Client: The target is a DUF4333 domain-containing protein from Actinomycetes: MSADSLEDQLADALEKDVGQRPDKVECSGDLEGEVGAEQRCSLTAGPDELGVDVTVTEVDGTDVDFDYVVDQMP

The starting antibody Fv, numbered sequentially along each chain, is: VH: QVQLQESGGGLVQPRGSLKLSCAASGFTFSDYEANWVRQAPGKGLEWVARIDIKLKGYATYYADSVRDRFTISRDDSQSMLYLQMNNLKTEDTGIYYCVRYNKKEVLVYWGQGTTLTVSS VL: DIQLTQSPSSLAVSAGEKVTMNCKSSQNLKRLLLNQDLLAWYRQKPGQSPKLLIYWASTRASGVPDRFTGSGSGTDFTLTISSVQAEDLAVYYCKQYRNPDTFGGGTKLEIK

Here is the predicted structure of the unmutated complex.
């Protein structure tokens, strides 16, 4: 999955999951189509900027499913 | 596993300069923002500075108490964090910690600290 | 910078007693995205580096005993220790991580 596609899909997932679409998503690179593959991304929403880790959970042919975990910076 | 080792502390006169280092190991340092936190003798914790990752343009942030005197920097190829401290004051005396968050395990990693003493 | 005011500055209690300490922020700490309060509690035992206890105001970090409870929202936050033990002798700090980071002045807990 290309970085551009991952950025769009992550934005879509956030909008679906929490009812808000980030202003900007930037990912460090492509996401490999292999379960357990990881990628690092950044989100911007208003005054807030967040890091996110993405992990592939399922691969079904060309379809790649992922989970994401937003940075916890306590 | 994850280790943060500060160095470069010492005794410095007021208005002097000193550079602190933090060597990171056991993780991919370039993936994480990095922080300095200090603690004056017998006092509370004070966050000092943060530097973000390359994706974020290595953005830097400073506490008001150190702005324009301290410069945070990093060398991702060597897994090193730095703090250049100029125009030092007696109130800068304390233990300086290198701090990183673990996003996957929800843990915060602290170094052992290095001591700066600013005294005439 | 966002200021955090902790109270009391110190207290002493007997083992088994309940303690409550407070942290007040000069600004609202609730993040618009995900609607989370960006307030953490740290414990620093004598001679040790600080250890994270609570994040998102009320979520207990891994390995932290159930007797530690964080509560509050927005600008007013509380850490409660339901049955204080001897090893809880420490200074407790709240920390905001909304913009950028600030610690409170600390609450020193002593065990009689």
């Amino acid at each position: 999955m290309s970085a551009d596609s991952l950025e769009d899909q992550l934005a879509d997932a956030l909008e679906k999951d929490v009812g808000q679409r980030p202003d900007k998503v930037e990912c460090s690179g492509d996401l490999e189509g292999e379960v357990g593959a990881e990628q690092r991304c950044s989100l911007t929403a208003g005054p807030d900027e967040l890091g996110v880790d993405v992990t592939v959970t399922e691969v079904d042919g060309t379809d790649v499913d992922f989970d994401y975990v937003v940075d916890q910076m306590p | 596993q994850v280790q943060l080792q500060e160095s470069g502390g010492g005794l410095v006169q007021p208005r002097g300069s000193l550079k602190l280092s933090c060597a990171a190991s056991g993780f991919t340092f370039s993936d994480y923002e990095a922080n300095w936190v200090r603690q004056a003798p017998g006092k509370g914790l004070e966050w000092v500075a943060r530097i973000d990752i390359k994706l974020k343009g290595y953005a830097t942030y400073y506490a008001d108490s150190v702005r324009d005197r301290f410069t945070i920097s990093r060398d991702d190829s060597q897994s090193m964090l730095y703090l250049q401290m100029n125009n030092l004051k007696t109130e800068d005396t304390g233990i300086y910690y290198c701090v990183r968050y673990n996003k996957k395990e929800v843990l915060v990693y602290w170094g052992q600290g290095t001591t700066l003493t600013v005294s005439s | 910078d966002i200021q955090l005011t902790q109270s009391p500055s110190s207290l002493a209690v007997s083992a088994g007693e309940k303690v409550t300490m407070n942290c007040k922020s000069s600004q609202n700490l609730k993040r618009l995205l995900l609607n989370q309060d960006l307030l953490a509690w740290y414990r620093q035992k004598p001679g040790q580096s600080p250890k994270l206890l609570i994040y998102w105001a009320s979520t207990r970090a891994s390995g932290v005993p159930d007797r530690f409870t964080g509560s509050g929202s927005g600008t007013d936050f509380t850490l409660t220790i339901s049955s204080v033990q001897a090893e809880d002798l420490a200074v407790y700090y709240c920390k905001q991580y909304r913009n950028p980071d600030t610690f409170g002045g600390g609450t020193k807990l002593e065990i009689k």

Consultant: All structures and effects on binding discussed here are computed predictions, not laboratory measurements.

Client: Round 1 makes LC R31->I and LC L33->F in CDR-L1. What do the old residues touch?

Consultant: The starting design has no reliable pose, so we can't say. The pair is predicted to boost binding greatly, giving the best design so far. LC I31 rests against target D48, while LC F33 covers target V18, Q20, P22, L43 and A45. This largely nonpolar patch plausibly suits a broad ring, though either substitution could be responsible.

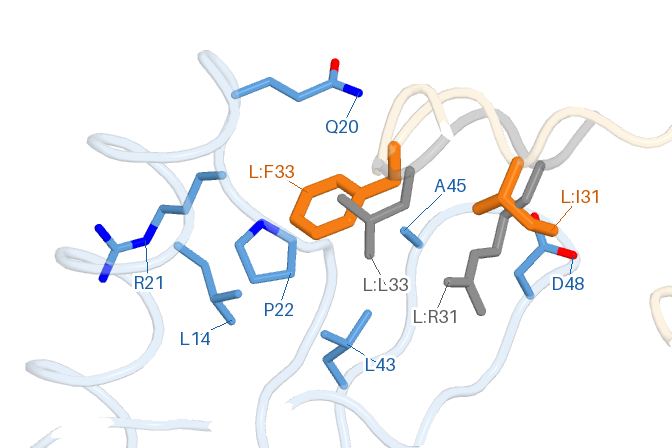
LC L33->F and LC R31->I near target Q20, P22, L43, A45 and D48, with old side chains gray, new ones orange and target residues blue. In every panel, a dashed line is a polar contact in that particular model; a bond that most other predictions lack is treated as absent in the text.

Client: Building on that, what about LC F33->E with LC Y97->V?

Consultant: LC F33 covers that patch, and LC Y97, in CDR-L3, lies against target M73 and P74. Predicted binding diminishes sharply, so neither is kept. No dependable pose remains. Burying a charge among nonpolar side chains is the likely problem, although the valine isn't tested separately.

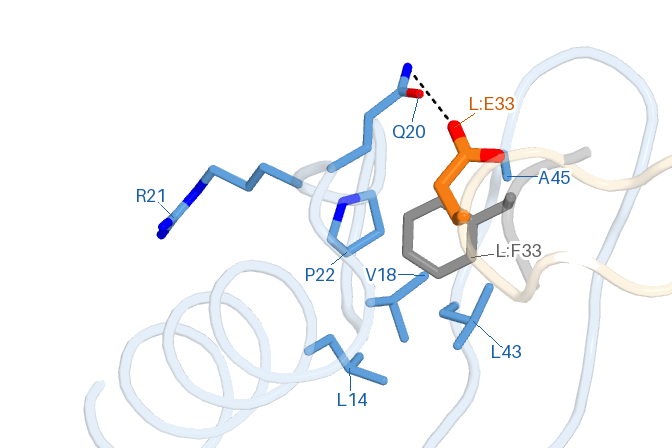
LC F33->E beside target V18, P22, L43 and A45.

Client: Round 3 pairs HC V106->I with LC F33->L.

Consultant: HC V106, in CDR-H3, touches target Q72 and P74, while LC F33 sits on its patch. This is predicted to diminish binding and is dropped. The isoleucine keeps the same partners, and LC L34 gains target V70, but LC L33 loses target V18 and Q20. Leucine may be too small to span the patch.

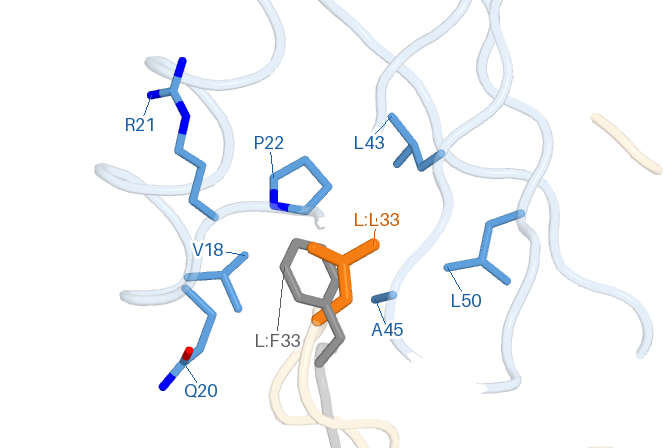
LC F33->L among target V18, Q20, P22, L43 and A45.

Client: How about HC D31->S and LC R98->Y?

Consultant: HC D31, in CDR-H1, has no stable contact, whereas LC R98, in CDR-L3, forms a salt bridge with target D48. The prediction is greatly diminished binding, so both are discarded. The pose becomes uncertain, probably because tyrosine cannot replace that charge pairing.

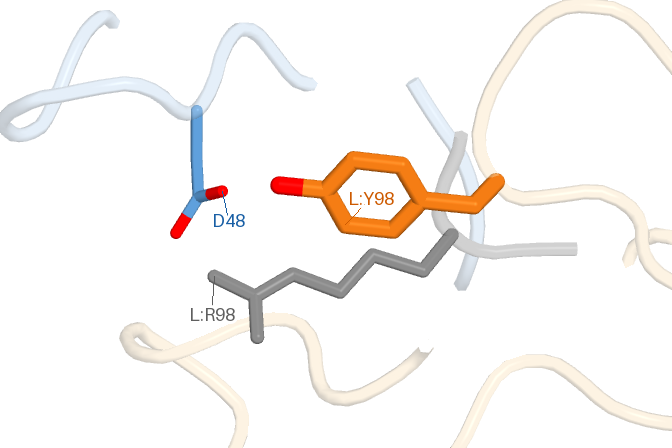
LC R98->Y next to target D48.

Client: Round 5 brings HC K104->R and LC L38->P.

Consultant: HC K104, in CDR-H3, makes a salt bridge with target E38, and LC L38, in CDR-L1, has no steady partner. Together they are predicted to boost binding, making this the best design so far. HC R104 keeps the bridge and adds a hydrogen bond to target T55, while LC Y97 gains target Q72. Arginine's wider charged tip may reach more partners. The proline makes no steady contact but could help by shaping its loop.

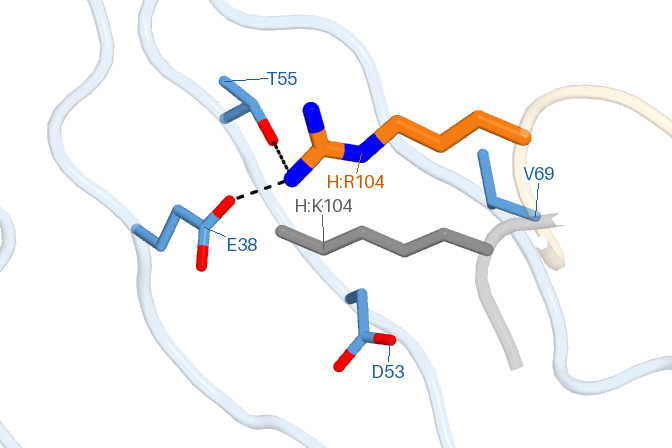
HC K104->R near target E38, D53, T55 and V69.

Client: From there, what do HC V106->K and LC F33->L do?

Consultant: HC V106 leans on target P74, and LC F33's patch now includes target L14. They diminish predicted binding and aren't retained. The lysine finds no stable partner, and the leucine holds only target Q20, P22 and A45. New hydrogen bonds, from HC Y101 to target Q72 and the LC L32 backbone to target Q20, apparently don't offset the lost nonpolar contact.

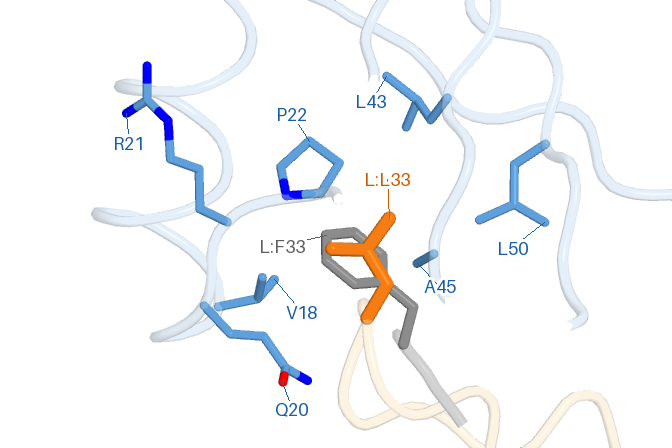
LC F33->L facing target V18, Q20, P22, L43 and A45.

Client: And LC F33->L with HC R50->K?

Consultant: HC R50, in CDR-H2, touches target M73, and LC F33 spans the patch. Binding is predicted to diminish, so the best design so far stands. The lysine loses target M73, and the leucine misses target L14 and V18. The LC L32 backbone bonds to target Q20, but hydrogen bonds from LC W56 to target Q72 and LC K95 to target M73 disappear. Leucine's recurring loss of coverage suggests it is partly responsible.

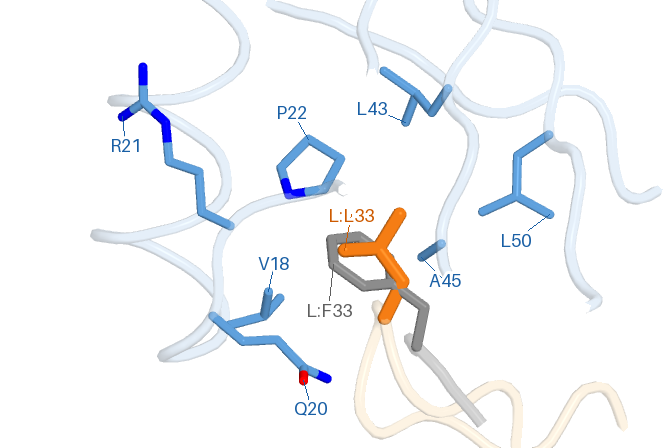
LC F33->L with target V18, Q20, P22, L43 and A45 around it.

Client: Round 8 changes CDR-L3 with LC K95->F and LC Y97->I.

Consultant: LC K95 hydrogen-bonds to the backbone of target M73 and P74, and LC Y97 lies along target Q72 to P74. Predicted binding is greatly diminished, and both are rejected. No trustworthy pose emerges. P74 ends the target chain shown, so lysine's charge may suit its terminal carboxylate, which phenylalanine cannot hydrogen-bond to.

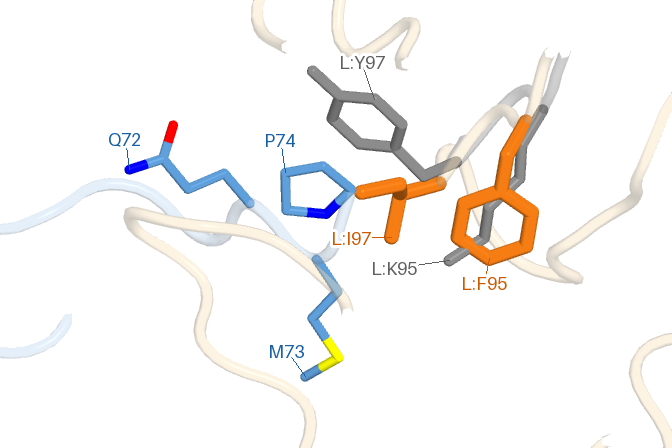
LC Y97->I and LC K95->F by target Q72, M73 and P74, with the variant laid onto the earlier design's pose.

Client: What if LC K95->F comes with HC Y101->F?

Consultant: HC Y101, in CDR-H3, touches target M73 and P74, whose backbone LC K95 holds. This too is predicted to diminish binding greatly and is set aside. The pose shifts, LC F95 has no lasting contact, and HC F101 keeps only target M73. HC E33 and HC R50 also lose that methionine. Replacing LC K95 is common to both rounds, suggesting it anchors the target's tail.

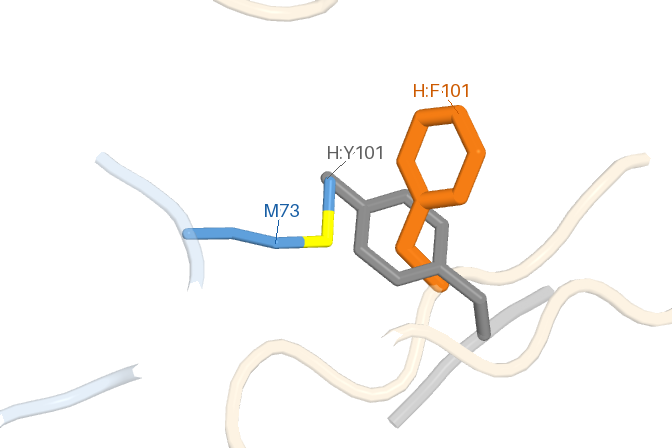
HC Y101->F beside target M73, with the old binder laid onto the new pose.

Client: Round 10 combines LC F33->Y and LC Y97->V.

Consultant: LC F33 covers the patch, and LC Y97 touches target Q72 to P74. The combination is predicted to boost binding and becomes the best design so far. LC Y33 keeps the patch except target L14 and hydrogen-bonds to the target Q20 backbone. LC V97 touches only target M73, which LC I31 gains and HC E33 and HC R50 lose. HC V108 reaches target P74, and HC K56 trades its proximity to positively charged target R40 for a salt bridge with target E49. The added hydroxyl, a resettled tail or both may explain the gain.

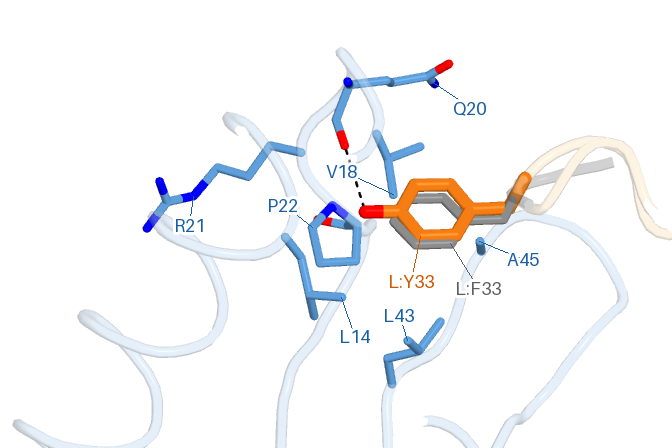
LC F33->Y near target V18, Q20, P22, L43 and A45.

Client: On that design, what about HC E33->Q and LC Y33->F?

Consultant: HC E33, in CDR-H1, sits near the like-charged target D71, and LC Y33 bonds to target Q20. The model predicts greatly diminished binding, so neither stays. The glutamine has no steady contact, the phenylalanine covers the patch without the hydrogen bond, and HC V106 loses target P74. The hydroxyl may matter, but phenylalanine served earlier, so the contacts don't fully explain the size of the drop.

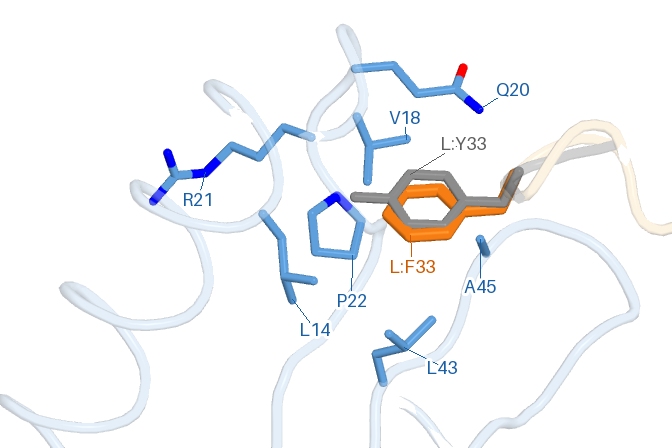
LC Y33->F against target L14, V18, Q20, P22, L43 and A45.

Client: Round 12 makes HC L55->P and LC Y33->L.

Consultant: HC L55, in CDR-H2, rests on target S28 and R40, and LC Y33 fills the patch. Expected binding diminishes steeply, and the pair is dropped. The proline has no stable partner, the leucine keeps only target Q20, P22 and A45, and HC R104 loses its bridge to target E38. Weakening separate contact areas together probably loosens the fit.

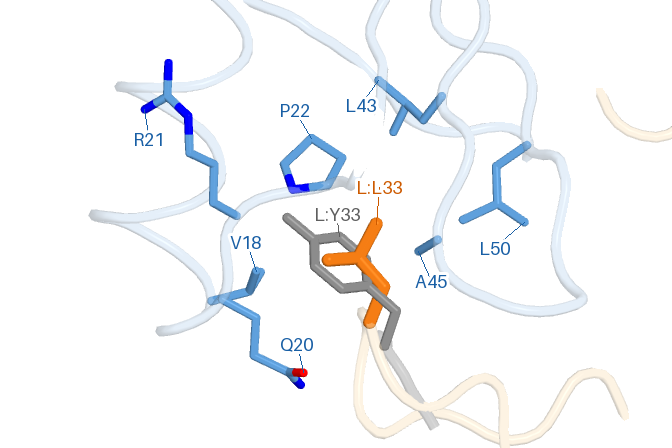
LC Y33->L near target V18, Q20, P22, L43 and A45.

Client: How do LC P38->L and LC Y55->F fare?

Consultant: LC P38 now touches target M73, and the framework residue LC Y55 only grazes target Q72 to P74. They are predicted to diminish binding and aren't adopted. The leucine keeps target M73, and the phenylalanine meets target Q72. Elsewhere, HC K103 gains target M73, but HC Y101 loses target P74, HC K56 loses target E49, and HC R104 nears target R40's like charge. The cost seems indirect.

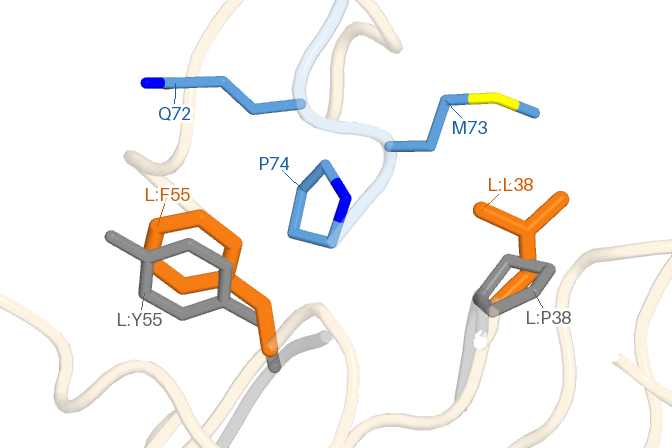
LC Y55->F and LC P38->L around target Q72, M73 and P74.

Client: And HC Y32->Q with HC I53->L?

Consultant: These lie in CDR-H1 and CDR-H2, and neither holds the target steadily. Predicted binding is essentially unchanged, so the best design so far remains. The new residues make no steady contact either, which may explain the tolerance, although HC K56 loses target E49 and HC L55 loses target S28.

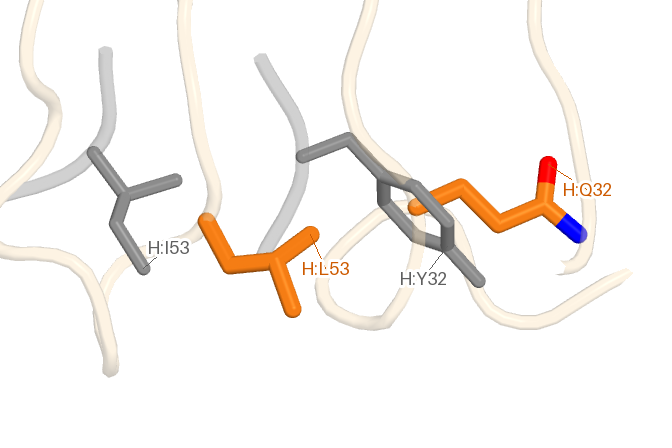
HC I53->L and HC Y32->Q, with no target residue close enough to draw.

Client: Round 15 has HC R104->Y and LC W56->H.

Consultant: HC R104 now bridges target E38 and D53 and touches target V69. LC W56, in CDR-L2, hydrogen-bonds to target Q72 and lies against target M73. Their replacement is predicted to diminish binding greatly and isn't kept. The tyrosine has no stable contact, and the histidine merely touches target Q72. Losing both a positive charge and a large ring probably outweighs new CDR-L1 backbone bonds to target D48.

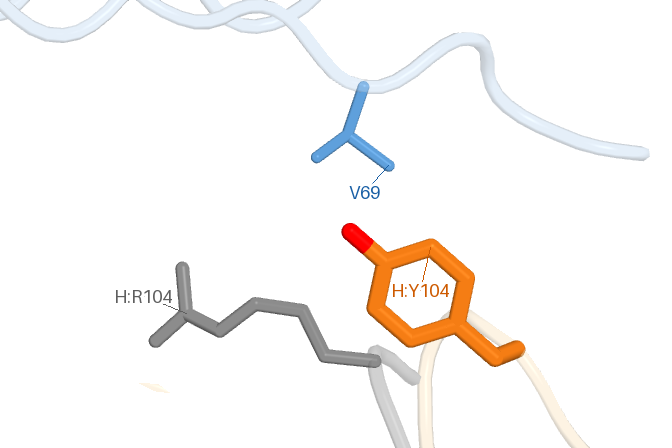
HC R104->Y near target V69, with the old binder laid onto the new pose.

Client: What about HC R104->K with LC P38->V?

Consultant: HC R104 pairs with those acidic residues, and LC P38 touches target M73. The modelled effect is diminished binding, so both are left out. The lysine holds nothing steadily, though it bridged target E38 earlier. The valine keeps target M73, but LC A40 and LC Y42 lose target P74. Arginine's reach, proline's rigidity or both may matter.

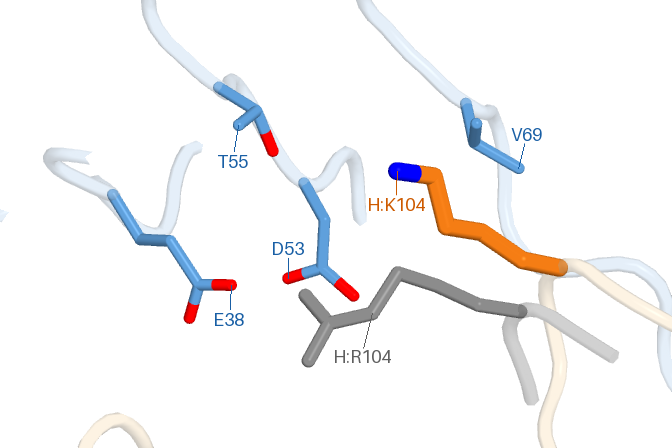
HC R104->K near target E38, D53, T55 and V69.

Client: Round 17 pairs HC L55->T with LC Y33->Q.

Consultant: HC L55 contacts target S28 and R40, and LC Y33 occupies the patch. A large drop in binding is predicted, so neither is carried forward. The pose moves, the threonine lacks a partner, and HC R104 loses target E38 and approaches target R40. The glutamine hydrogen-bonds to target D23 but keeps only target P22 and A45 from the patch. A polar bond seems a poor substitute for the ring.

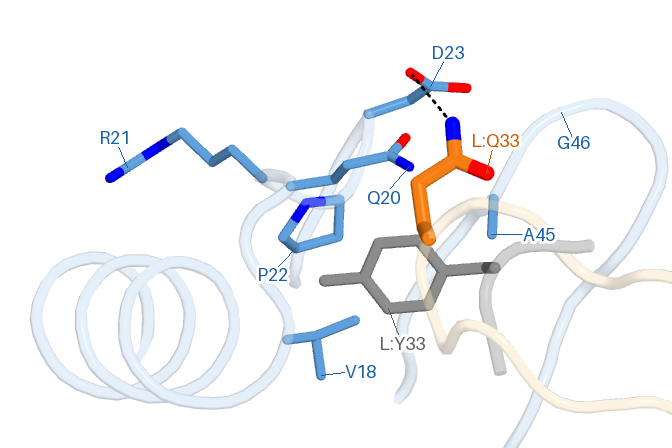
LC Y33->Q near target Q20, P22, D23 and A45.

Client: Which design is best overall?

Consultant: The one from round 10, carrying HC K104->R, LC R31->I, LC L33->Y, LC L38->P and LC Y97->V. It has a confidently modelled interface and is predicted to boost binding greatly over the start: VH: QVQLQESGGGLVQPRGSLKLSCAASGFTFSDYEANWVRQAPGKGLEWVARIDIKLKGYATYYADSVRDRFTISRDDSQSMLYLQMNNLKTEDTGIYYCVRYNKREVLVYWGQGTTLTVSS VL: DIQLTQSPSSLAVSAGEKVTMNCKSSQNLKILYLNQDPLAWYRQKPGQSPKLLIYWASTRASGVPDRFTGSGSGTDFTLTISSVQAEDLAVYYCKQVRNPDTFGGGTKLEIK

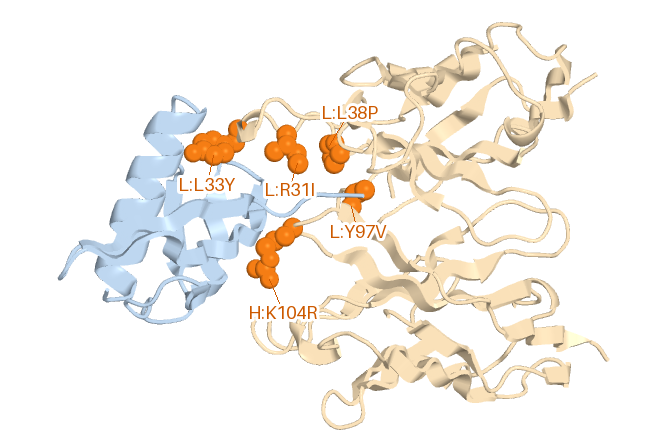
The final complex, with the target pale blue, the binder pale orange and side chains that differ from the start as orange spheres.

Client: What does this target want from a binder?

Consultant: Since substitutions came in pairs, individual roles are inferred. The predictions favor an aromatic ring at LC 33, preferably tyrosine, over target V18, Q20, P22, L43 and A45, with nonpolar LC I31 and LC L34 beside target L50. They favor enclosing the target's Q72 to P74 tail with LC W56, LC P38, LC V97, HC Y101 and HC V106, while LC K95 and LC Y42 hydrogen-bond to its end. Acidic sites suit arginine: HC R104 for target E38 and D53, and LC R98 for target D48.

They disfavor smaller or charged side chains at LC 33, aromatic replacements for LC K95, LC R98 or HC R104, and proline or threonine in place of HC L55.